Fitting a nanobody to the side of thioredoxin

A surface that mixes oily and charged side chains poses an awkward problem: a binder has to cover the hydrocarbon without leaving a charge buried and unpaired. This site on bacterial thioredoxin is such a surface, with phenylalanines and aliphatic residues on helices and strands, bordered by acids and arginines. Our binder is a 121-residue nanobody. All structures and outcomes here are computed, so experiments could tell a different story.

Target sequence: MVQLTRENFDEEVTEAVGRVLVDFWGPGCGPCRVMESVLEAVAARHPEVKVAQLDVAEHPDIAWAFRIVSVPTLLLFRDGVPVGEIVGAVPASRVEKLLAAA

Starting nanobody: QVQLVESGGGLVQAGGSLRLSCAASGFTGVVWRMEWYRQAPGKEREGVARIGFLGHGTRYADSVKGRFTISRDNAKNTVYLQMNSLKPEDTAVYYCNVEALVGVLELESYWGQGTQVTVSA

Predicted starting complex, target first:
């Protein structure tokens, strides 16, 4: 999975063509580890979807811009436009439904 | 209230330069992406240059690559288009487009009134 920073966020998300799934996570978050495992499985099944992660403790300004108030939070972007959100750790089937609706 | 103030257009001879500015104010939220479009008489509006949220992602139309440079000053919420080596084919009304994140899944798009650029042979 892609690790997002201030230096690559625009290239990997803002200006990306296609779907990008961004996992907002933080250190010391048990549910975030569960969601990471879910996303690894989803990424394997959907090679056309970019899966990326953003550490909200390292990048609070980016998290603030998207109004992220809790972790884990998953945002789906299409062509740089945020089009879907899941708050909290969820099974892969919920992530699959989000991808199908986009 | 949201305002976009464009400046810098005008008449210039071929080979000359102009710098367009678009200052954005009054947003509730984060300025996401800023872009310049142009529309020549009898043609469809086309994207010219685009700059991303953090200023690292720039994109250019093939017809202007190497001649035009987009930049942004986030402290002023202003986007610039430096236009060098201008050609008569660059004659158009240039429009500023600003997208702002006003909610987690809410983008709003704002357009300037446009500024005329005329390049004489």
């Amino acid at each position: 999975m892609v690790q997002l920073t201030r230096e690559n966020f625009d290239e990997e998300v803002t200006e990306a063509v296609g779907r990008v799934l961004v996992d907002f996570w933080g250190p010391g978050c048990g549910p975030c580890r569960v969601m990471e495992s879910v996303l690894e499985a989803v990424a394997a099944r959907h090679p056309e979807v970019k899966v990326a992660q953003l550490d909200v403790a390292e990048h609070p300004d980016i998290a603030w811009a998207f109004r992220i108030v809790s972790v884990p939070t998953l945002l789906l972007f299409r062509d740089g436009v945020p089009v879907g959100e899941i708050v909290g750790a969820v099974p892969a089937s919920r992530v699959e439904k989000l991808l199908a609706a986009a | 209230q949201v305002q976009l103030v464009e400046s810098g257009g005008g008449l210039v001879q071929a080979g000359g330069s102009l710098r367009l500015s678009c200052a954005a104010s009054g947003f509730t939220g984060v300025v996401w992406r800023m872009e310049w479009y142009r529309q020549a008489p009898g043609k469809e509006r086309e994207g010219v240059a685009r700059i991303g949220f953090l200023g690292h992602g720039t994109r250019y139309a093939d017809s202007v690559k190497g001649r035009f440079t987009i930049s942004r000053d986030n402290a002023k919420n202003t986007v610039y288009l430096q236009m060098n080596s201008l050609k008569p084919e660059d004659t158009a009304v240039y429009y500023c487009n600003v997208e702002a994140l006003v909610g987690v899944l809410e983008l709003e798009s704002y357009w300037g009134q446009g500024t005329q650029v005329t390049v004489s042979a």

Numbering runs sequentially along each chain, without an antibody scheme. In the starting model, the nanobody's CDR1 loop lays Trp32 against the target's Phe9, Thr14, Phe66 and Phe77. CDR2 offers backbone hydrogen bonds to the target's Asp10, and CDR3 reaches the strand from Val81 to Gly84. Every mutation is in the nanobody, and each variant is built from and compared with the current lead, initially this starting design.

In CDR3, Leu101 rests on the target's Phe66 and Pro82, and the Val102 backbone hydrogen-bonds to its Arg67. Would Leu101Val/Val102Glu be preferred over the current lead?

Prediction: No, the lead binds better. The model cannot place this variant reliably. A shorter side chain at 101 may give up packing, but the new charge at 102 could also be responsible.

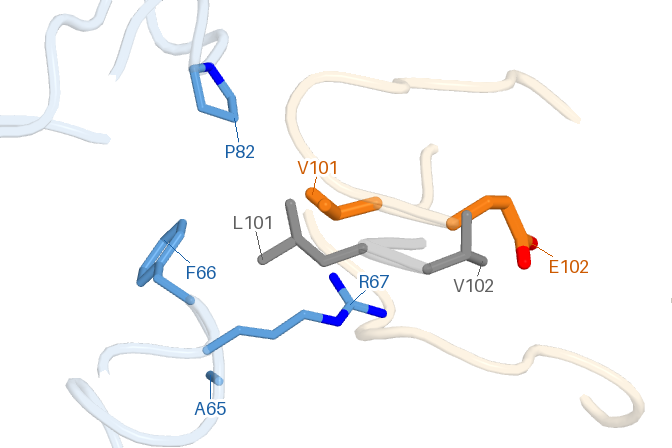
Leu101Val/Val102Glu near the target's Ala65, Phe66, Arg67 and Pro82, with old side chains gray, new ones orange and target residues blue. Dashes in these pictures mark polar contacts in a single prediction; a bond that most other predictions lack is treated as absent in the text.

Further along CDR3, Leu107 lies against the target's Val81 and Pro82. Could Leu107Phe strengthen binding?

Prediction: No, it likely weakens it. No dependable pose emerges, so contacts cannot explain why a larger hydrophobic group fares worse here.

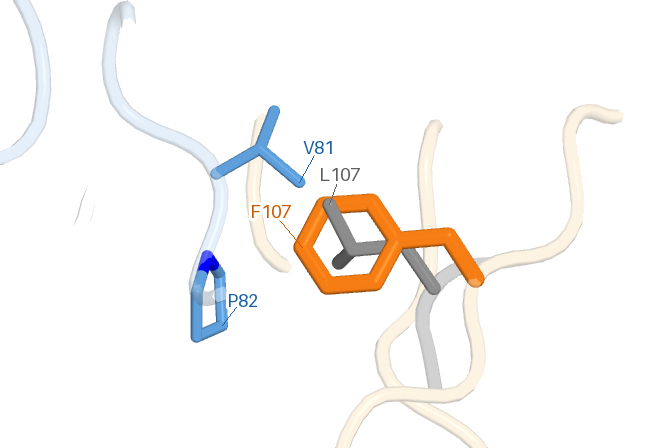
Leu107Phe beside the target's Val81 and Pro82.

Phe53 in CDR2 covers the target's Phe9 and Ala65, while Val104 in CDR3 leans on its Arg67. If we make Phe53Glu/Val104Thr, do we lose affinity?

Prediction: Yes, it falls sharply, and the binding mode becomes uncertain. Both mutations add polarity. A carboxylate on a hydrophobic patch, close to the target's acidic Asp10, is the likelier culprit.

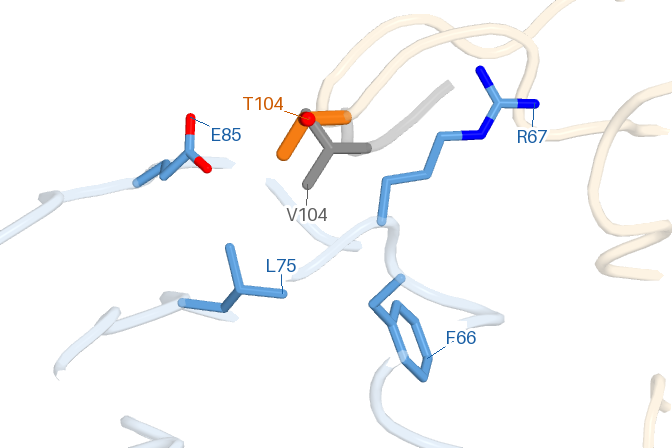
Val104Thr with the target's Phe66, Arg67, Leu75 and Glu85.

Gly52 in CDR2 only grazes the target's Asp10, Thr14 and Glu15, and Leu101 still touches its Phe66 and Pro82. Would Gly52Pro/Leu101Ile engage the target better?

Prediction: No, the two designs are about level, so the lead stays. Pro52 settles against the target's Asp10 and Glu15, while Ile101 keeps Phe66 but lets go of Pro82. The gains and losses may simply cancel.

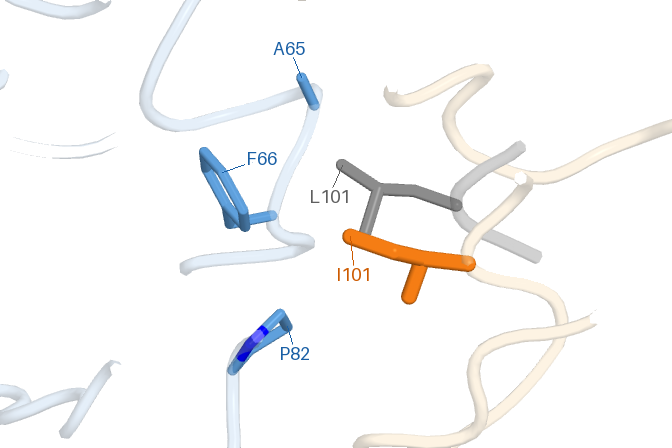
Leu101Ile with the target's Ala65, Phe66 and Pro82.

Phe53 sits on the target's Phe9 and Ala65, and Leu107 on its Val81 and Pro82. Could enlarging both with Phe53Trp/Leu107Phe boost binding?

Prediction: Yes, it likely does, and this variant becomes the current lead. Trp53 retains the old contacts, including a backbone hydrogen bond to the target's Asp10, and extends to Ile62 and Phe66. Phe107 touches the same partners as leucine did. Since Leu107Phe alone was unfavorable, the probable source of the gain is the broad indole ring bridging two target helices.

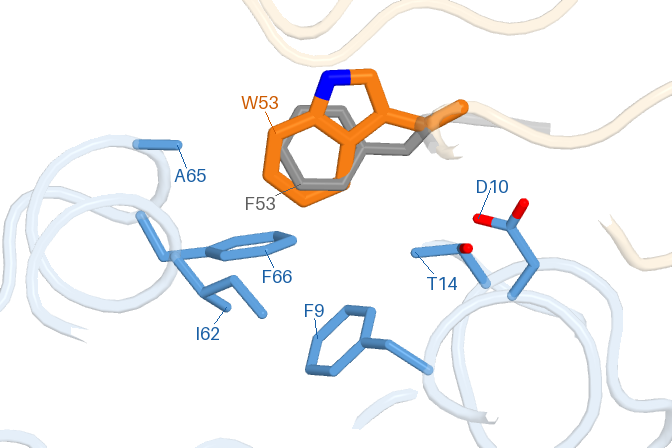
Phe53Trp among the target's Phe9, Asp10, Thr14, Ile62, Ala65 and Phe66.

In this lead, Gly52 hardly meets the target, while Leu54 lies on its Arg6, Phe9 and Asp10. Does Gly52Ser/Leu54Phe cost us affinity?

Prediction: Yes, affinity drops. Yet Ser52 adds a hydrogen bond to the target's Asp10, and Phe54 reaches its Ile62. CDR1 contacts also reshuffle, but nothing clearly accounts for the loss. Extra contacts need not mean a better fit.

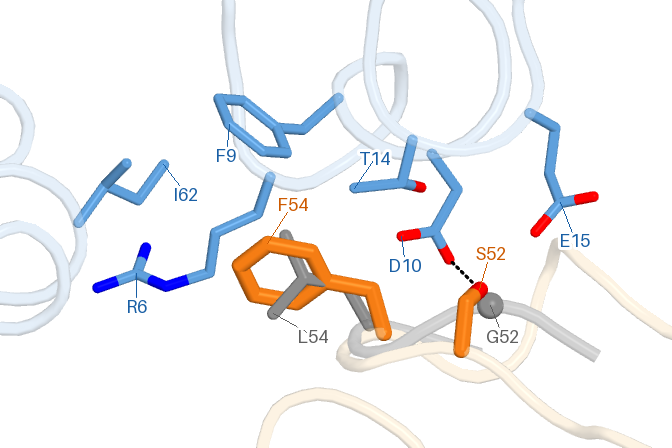
Gly52Ser/Leu54Phe with the target's Arg6, Phe9, Asp10, Thr14, Glu15 and Ile62.

Trp53 spans the target's Phe9, Ile62, Ala65 and Phe66, with Leu54 next door on its Arg6, Phe9 and Asp10. Would Trp53Phe/Leu54Phe be favored over the current lead?

Prediction: No, the lead binds much better. Phe53 keeps its backbone hydrogen bond but has no steady side-chain packing. Phe54 picks up the target's Ile62, which apparently cannot make up for the missing indole.

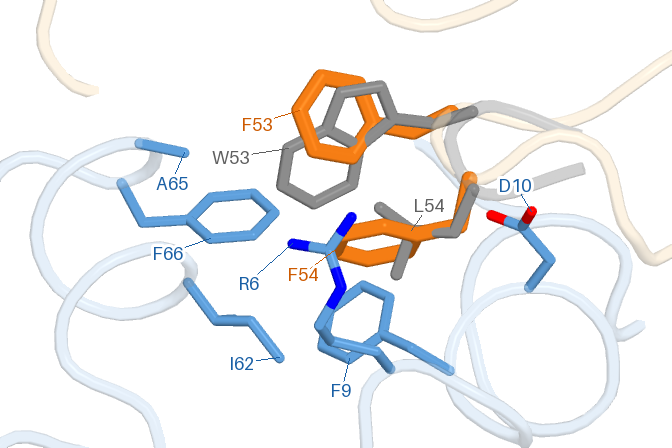
Trp53Phe/Leu54Phe with the target's Arg6, Phe9, Asp10, Ile62, Ala65 and Phe66.

Back in CDR3, Val102 now just brushes the target's Arg67, and Glu106 has no lasting target contact. Could Val102Pro/Glu106Ser tighten binding?

Prediction: Yes, by a large margin, and both mutations pass into the current lead. The Pro102 backbone hydrogen-bonds to the target's Arg67, while Ser106 stays out of contact. In CDR1, Trp32 regains the target's Thr14 and Phe66. Proline may hold CDR3 in a useful shape, and removing a glutamate may ease repulsion from an acidic surface, but the two effects cannot be separated.

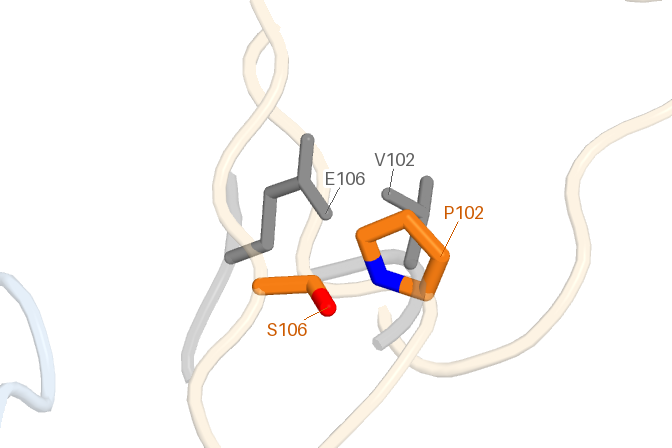
Val102Pro/Glu106Ser, with no target residue near enough to be drawn.

Val104 now nestles against the target's Phe66, Arg67 and Leu75. If we make Val104Tyr, is affinity lost?

Prediction: Yes, a great deal. Tyr104 keeps the target's Arg67 and hydrogen-bonds to its Glu85, but leaves Phe66 and Leu75. The ring seems to fit poorly where valine sat, trading hydrophobic packing for a polar bond that must compete with water.

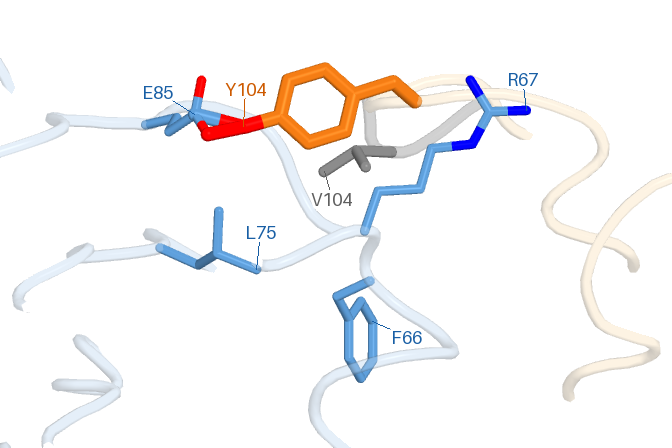
Val104Tyr with the target's Phe66, Arg67, Leu75 and Glu85.

Trp53 still bridges the target's Phe9, Ile62, Ala65 and Phe66. Would Trp53Phe on its own be preferred?

Prediction: No, the current lead is far stronger. Phe53 holds the target's Phe9 and Ala65 but loses Ile62 and Phe66, although the nanobody's Leu54 takes up Ile62. This single mutation isolates the value of tryptophan, probably its wider reach across the patch.

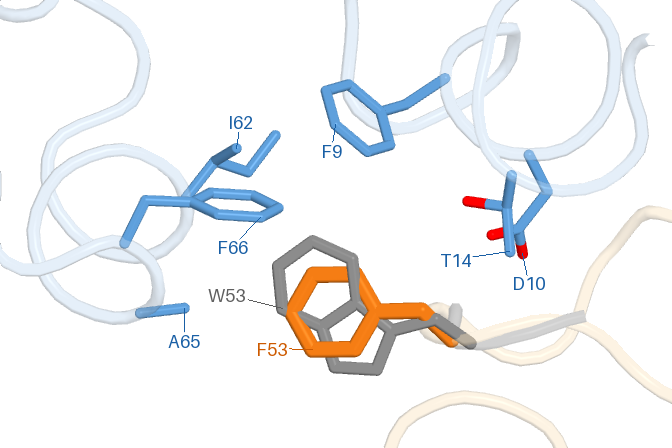
Trp53Phe among the target's Phe9, Asp10, Thr14, Ile62, Ala65 and Phe66.

Leu54 covers the target's Arg6 and Phe9, and Phe107 touches its Val81. Could Leu54Asn/Phe107Leu improve binding?

Prediction: No, it likely weakens it greatly. The model finds no convincing arrangement for the pair of proteins. An amide would be a poor substitute for leucine against the target's Phe9, though the change at 107 may contribute.

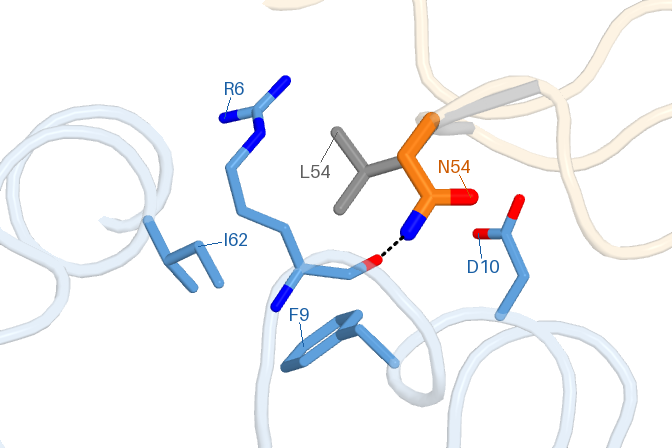
Leu54Asn with the target's Arg6, Phe9, Asp10 and Ile62.

Trp53His puts a different nitrogen-containing ring where the indole meets the target's Phe9, Ile62, Ala65 and Phe66. Do we give up affinity?

Prediction: Yes, it drops steeply, with no trustworthy pose. Histidine is smaller and more polar, which suggests that this position needs hydrophobic area as well as a flat ring.

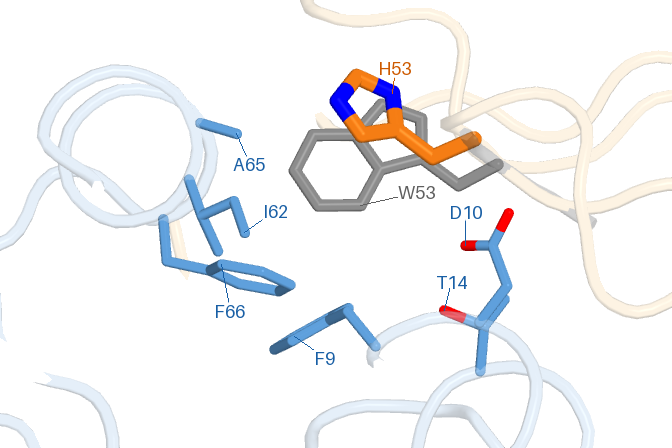
Trp53His among the target's Phe9, Asp10, Thr14, Ile62, Ala65 and Phe66.

Leu54 rests on the target's Arg6 and Phe9, and Val104 on its Phe66, Arg67 and Leu75. Would Leu54Phe/Val104Arg outdo the current lead?

Prediction: No, the lead binds better. Arg104 keeps the target's Phe66 and Leu75, hydrogen-bonds to the Arg67 backbone and forms a salt bridge with Glu85, while Phe54 adds Ile62. These contacts do not explain the result. Immobilizing a long, charged side chain may be costly, but Phe54 has also appeared in two other weaker variants.

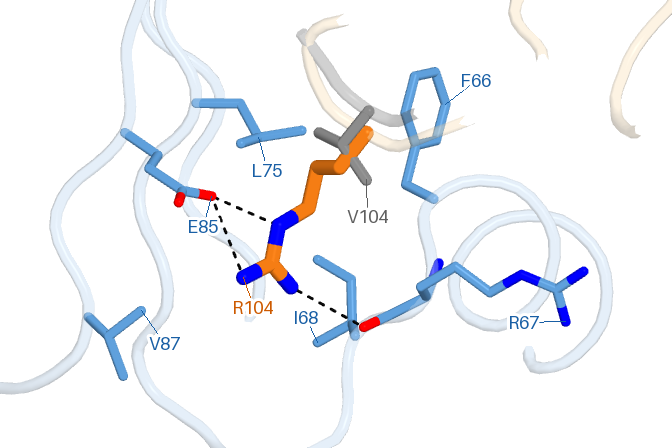
Val104Arg with the target's Phe66, Arg67, Ile68, Leu75, Glu85 and Val87.

Trp53 lies across the target's helical patch, and Phe107 on its Val81. Could restoring both starting residues with Trp53Phe/Phe107Leu boost binding?

Prediction: No, it likely reduces it. Phe53 again falls short of the target's Ile62 and Phe66, while Leu107 keeps Val81. The loss is milder than with Trp53Phe alone, so phenylalanine at 107 appears to offer no advantage when 53 is also phenylalanine.

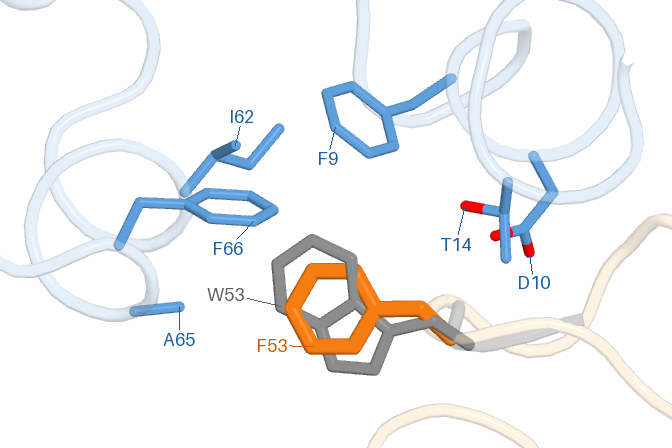
Trp53Phe with the target's Phe9, Asp10, Thr14, Ile62, Ala65 and Phe66.

Gly29 in CDR1 makes only glancing contact with the target's Arg67. If we make Gly29Gln, does affinity fall?

Prediction: Yes, and by a lot. Gln29 finds no steady partner, and the nanobody's Val104 slips off the target's Phe66 and Leu75. Glycine may allow a backbone shape or close approach that the neighboring loops depend on.

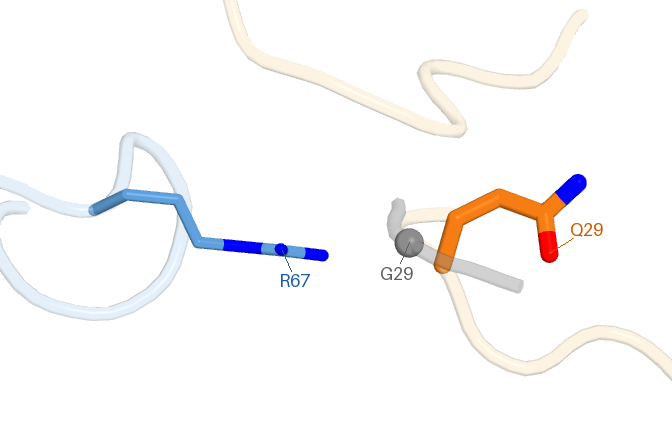
Gly29Gln near the target's Arg67.

Arg50 in CDR2 forms a salt bridge with the target's Glu15, and Leu105 in CDR3 lies along its Pro82, Val83 and Gly84. Would Arg50Pro/Leu105Val be the preferred binder?

Prediction: No, the current lead is much better, and the variant cannot be placed with confidence. Proline removes the charge and may distort the nanobody's backbone, while valine has less reach than leucine. Either could be to blame.

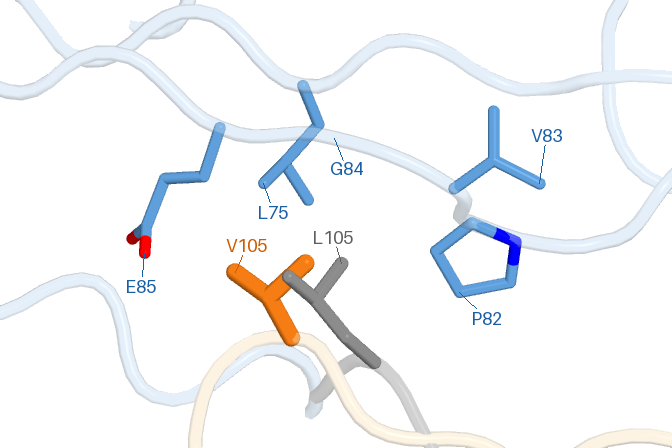
Leu105Val with the target's Leu75, Pro82, Val83, Gly84 and Glu85.

Trp53 covers the target's Phe9, Ile62, Ala65 and Phe66, and both its backbone and that of Gly55 hydrogen-bond to the target's Asp10. Could Trp53Ile/Gly55Ser enhance binding?

Prediction: No, it likely weakens it severely, leaving the pose unresolved. Isoleucine is hydrophobic but lacks the indole's breadth, and serine may disturb the turn that wraps the aspartate.

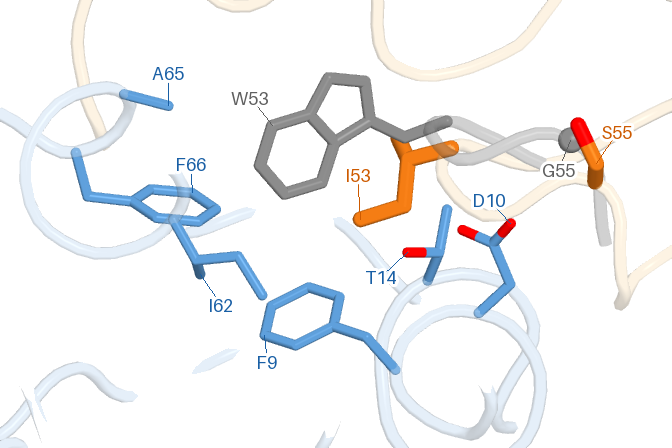
Trp53Ile/Gly55Ser laid onto the earlier design's pose, with the target's Phe9, Asp10, Thr14, Ile62, Ala65 and Phe66.

Val30 in CDR1 touches the target's Ala65. If we make Val30Ile, do we lose affinity?

Prediction: No, we gain it, and this variant becomes the current lead. Ile30 keeps the target's Ala65 and also reaches Phe66. One extra carbon probably extends the hydrophobic packing while preserving valine's branched shape.

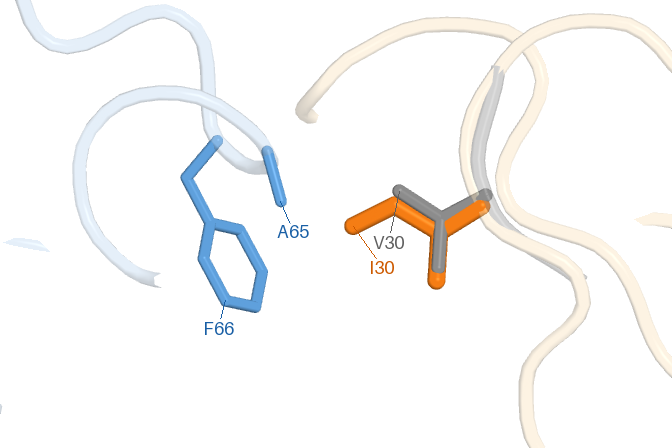
Val30Ile beside the target's Ala65 and Phe66.

The best design overall carries Val30Ile/Phe53Trp/Val102Pro/Glu106Ser/Leu107Phe. It has a confidently modelled interface and is predicted to bind far better than the starting nanobody.

Final nanobody: QVQLVESGGGLVQAGGSLRLSCAASGFTGIVWRMEWYRQAPGKEREGVARIGWLGHGTRYADSVKGRFTISRDNAKNTVYLQMNSLKPEDTAVYYCNVEALPGVLSFESYWGQGTQVTVSA

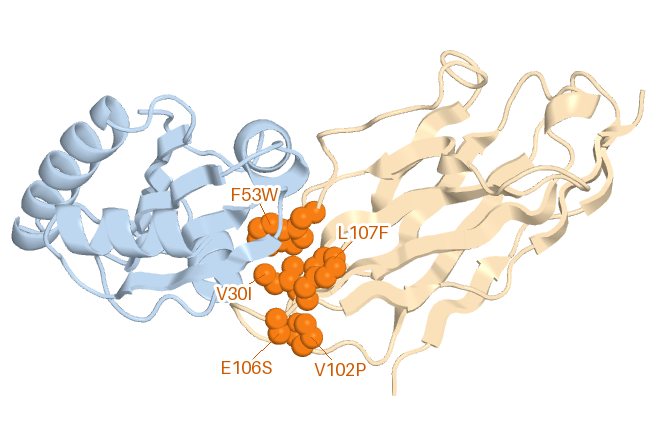
The final complex, with the target pale blue, the nanobody pale orange and side chains that differ from the start shown as orange spheres.

The predictions favor, above all, covering the target's Phe9, Ile62, Ala65 and Phe66 with closely fitted hydrophobic groups. In the nanobody, that means tryptophan at 53, isoleucine at 30 and a compact valine at 104, with Trp32 and Leu54 alongside. Leu101, Leu105 and Phe107 cover the target's strand from Val81 to Gly84, although phenylalanine at 107 has no demonstrated benefit of its own. Pro102 and Ser106 are favored as a pair, perhaps for loop shape and charge.

The polar rim stays paired in the final model: the CDR2 backbone from 53 to 56 binds the target's Asp10, Arg50 meets its Glu15, and Arg33 bonds to the backbone of its Thr14 and Asp79. The predictions argue against smaller or more polar residues at 53, a bulky ring at 104, and glutamine in place of Gly29. They also give no support to chasing extra polar bonds, since the variants that added one to the target's Glu85, or from Ser52 to its Asp10, were all predicted to bind less well.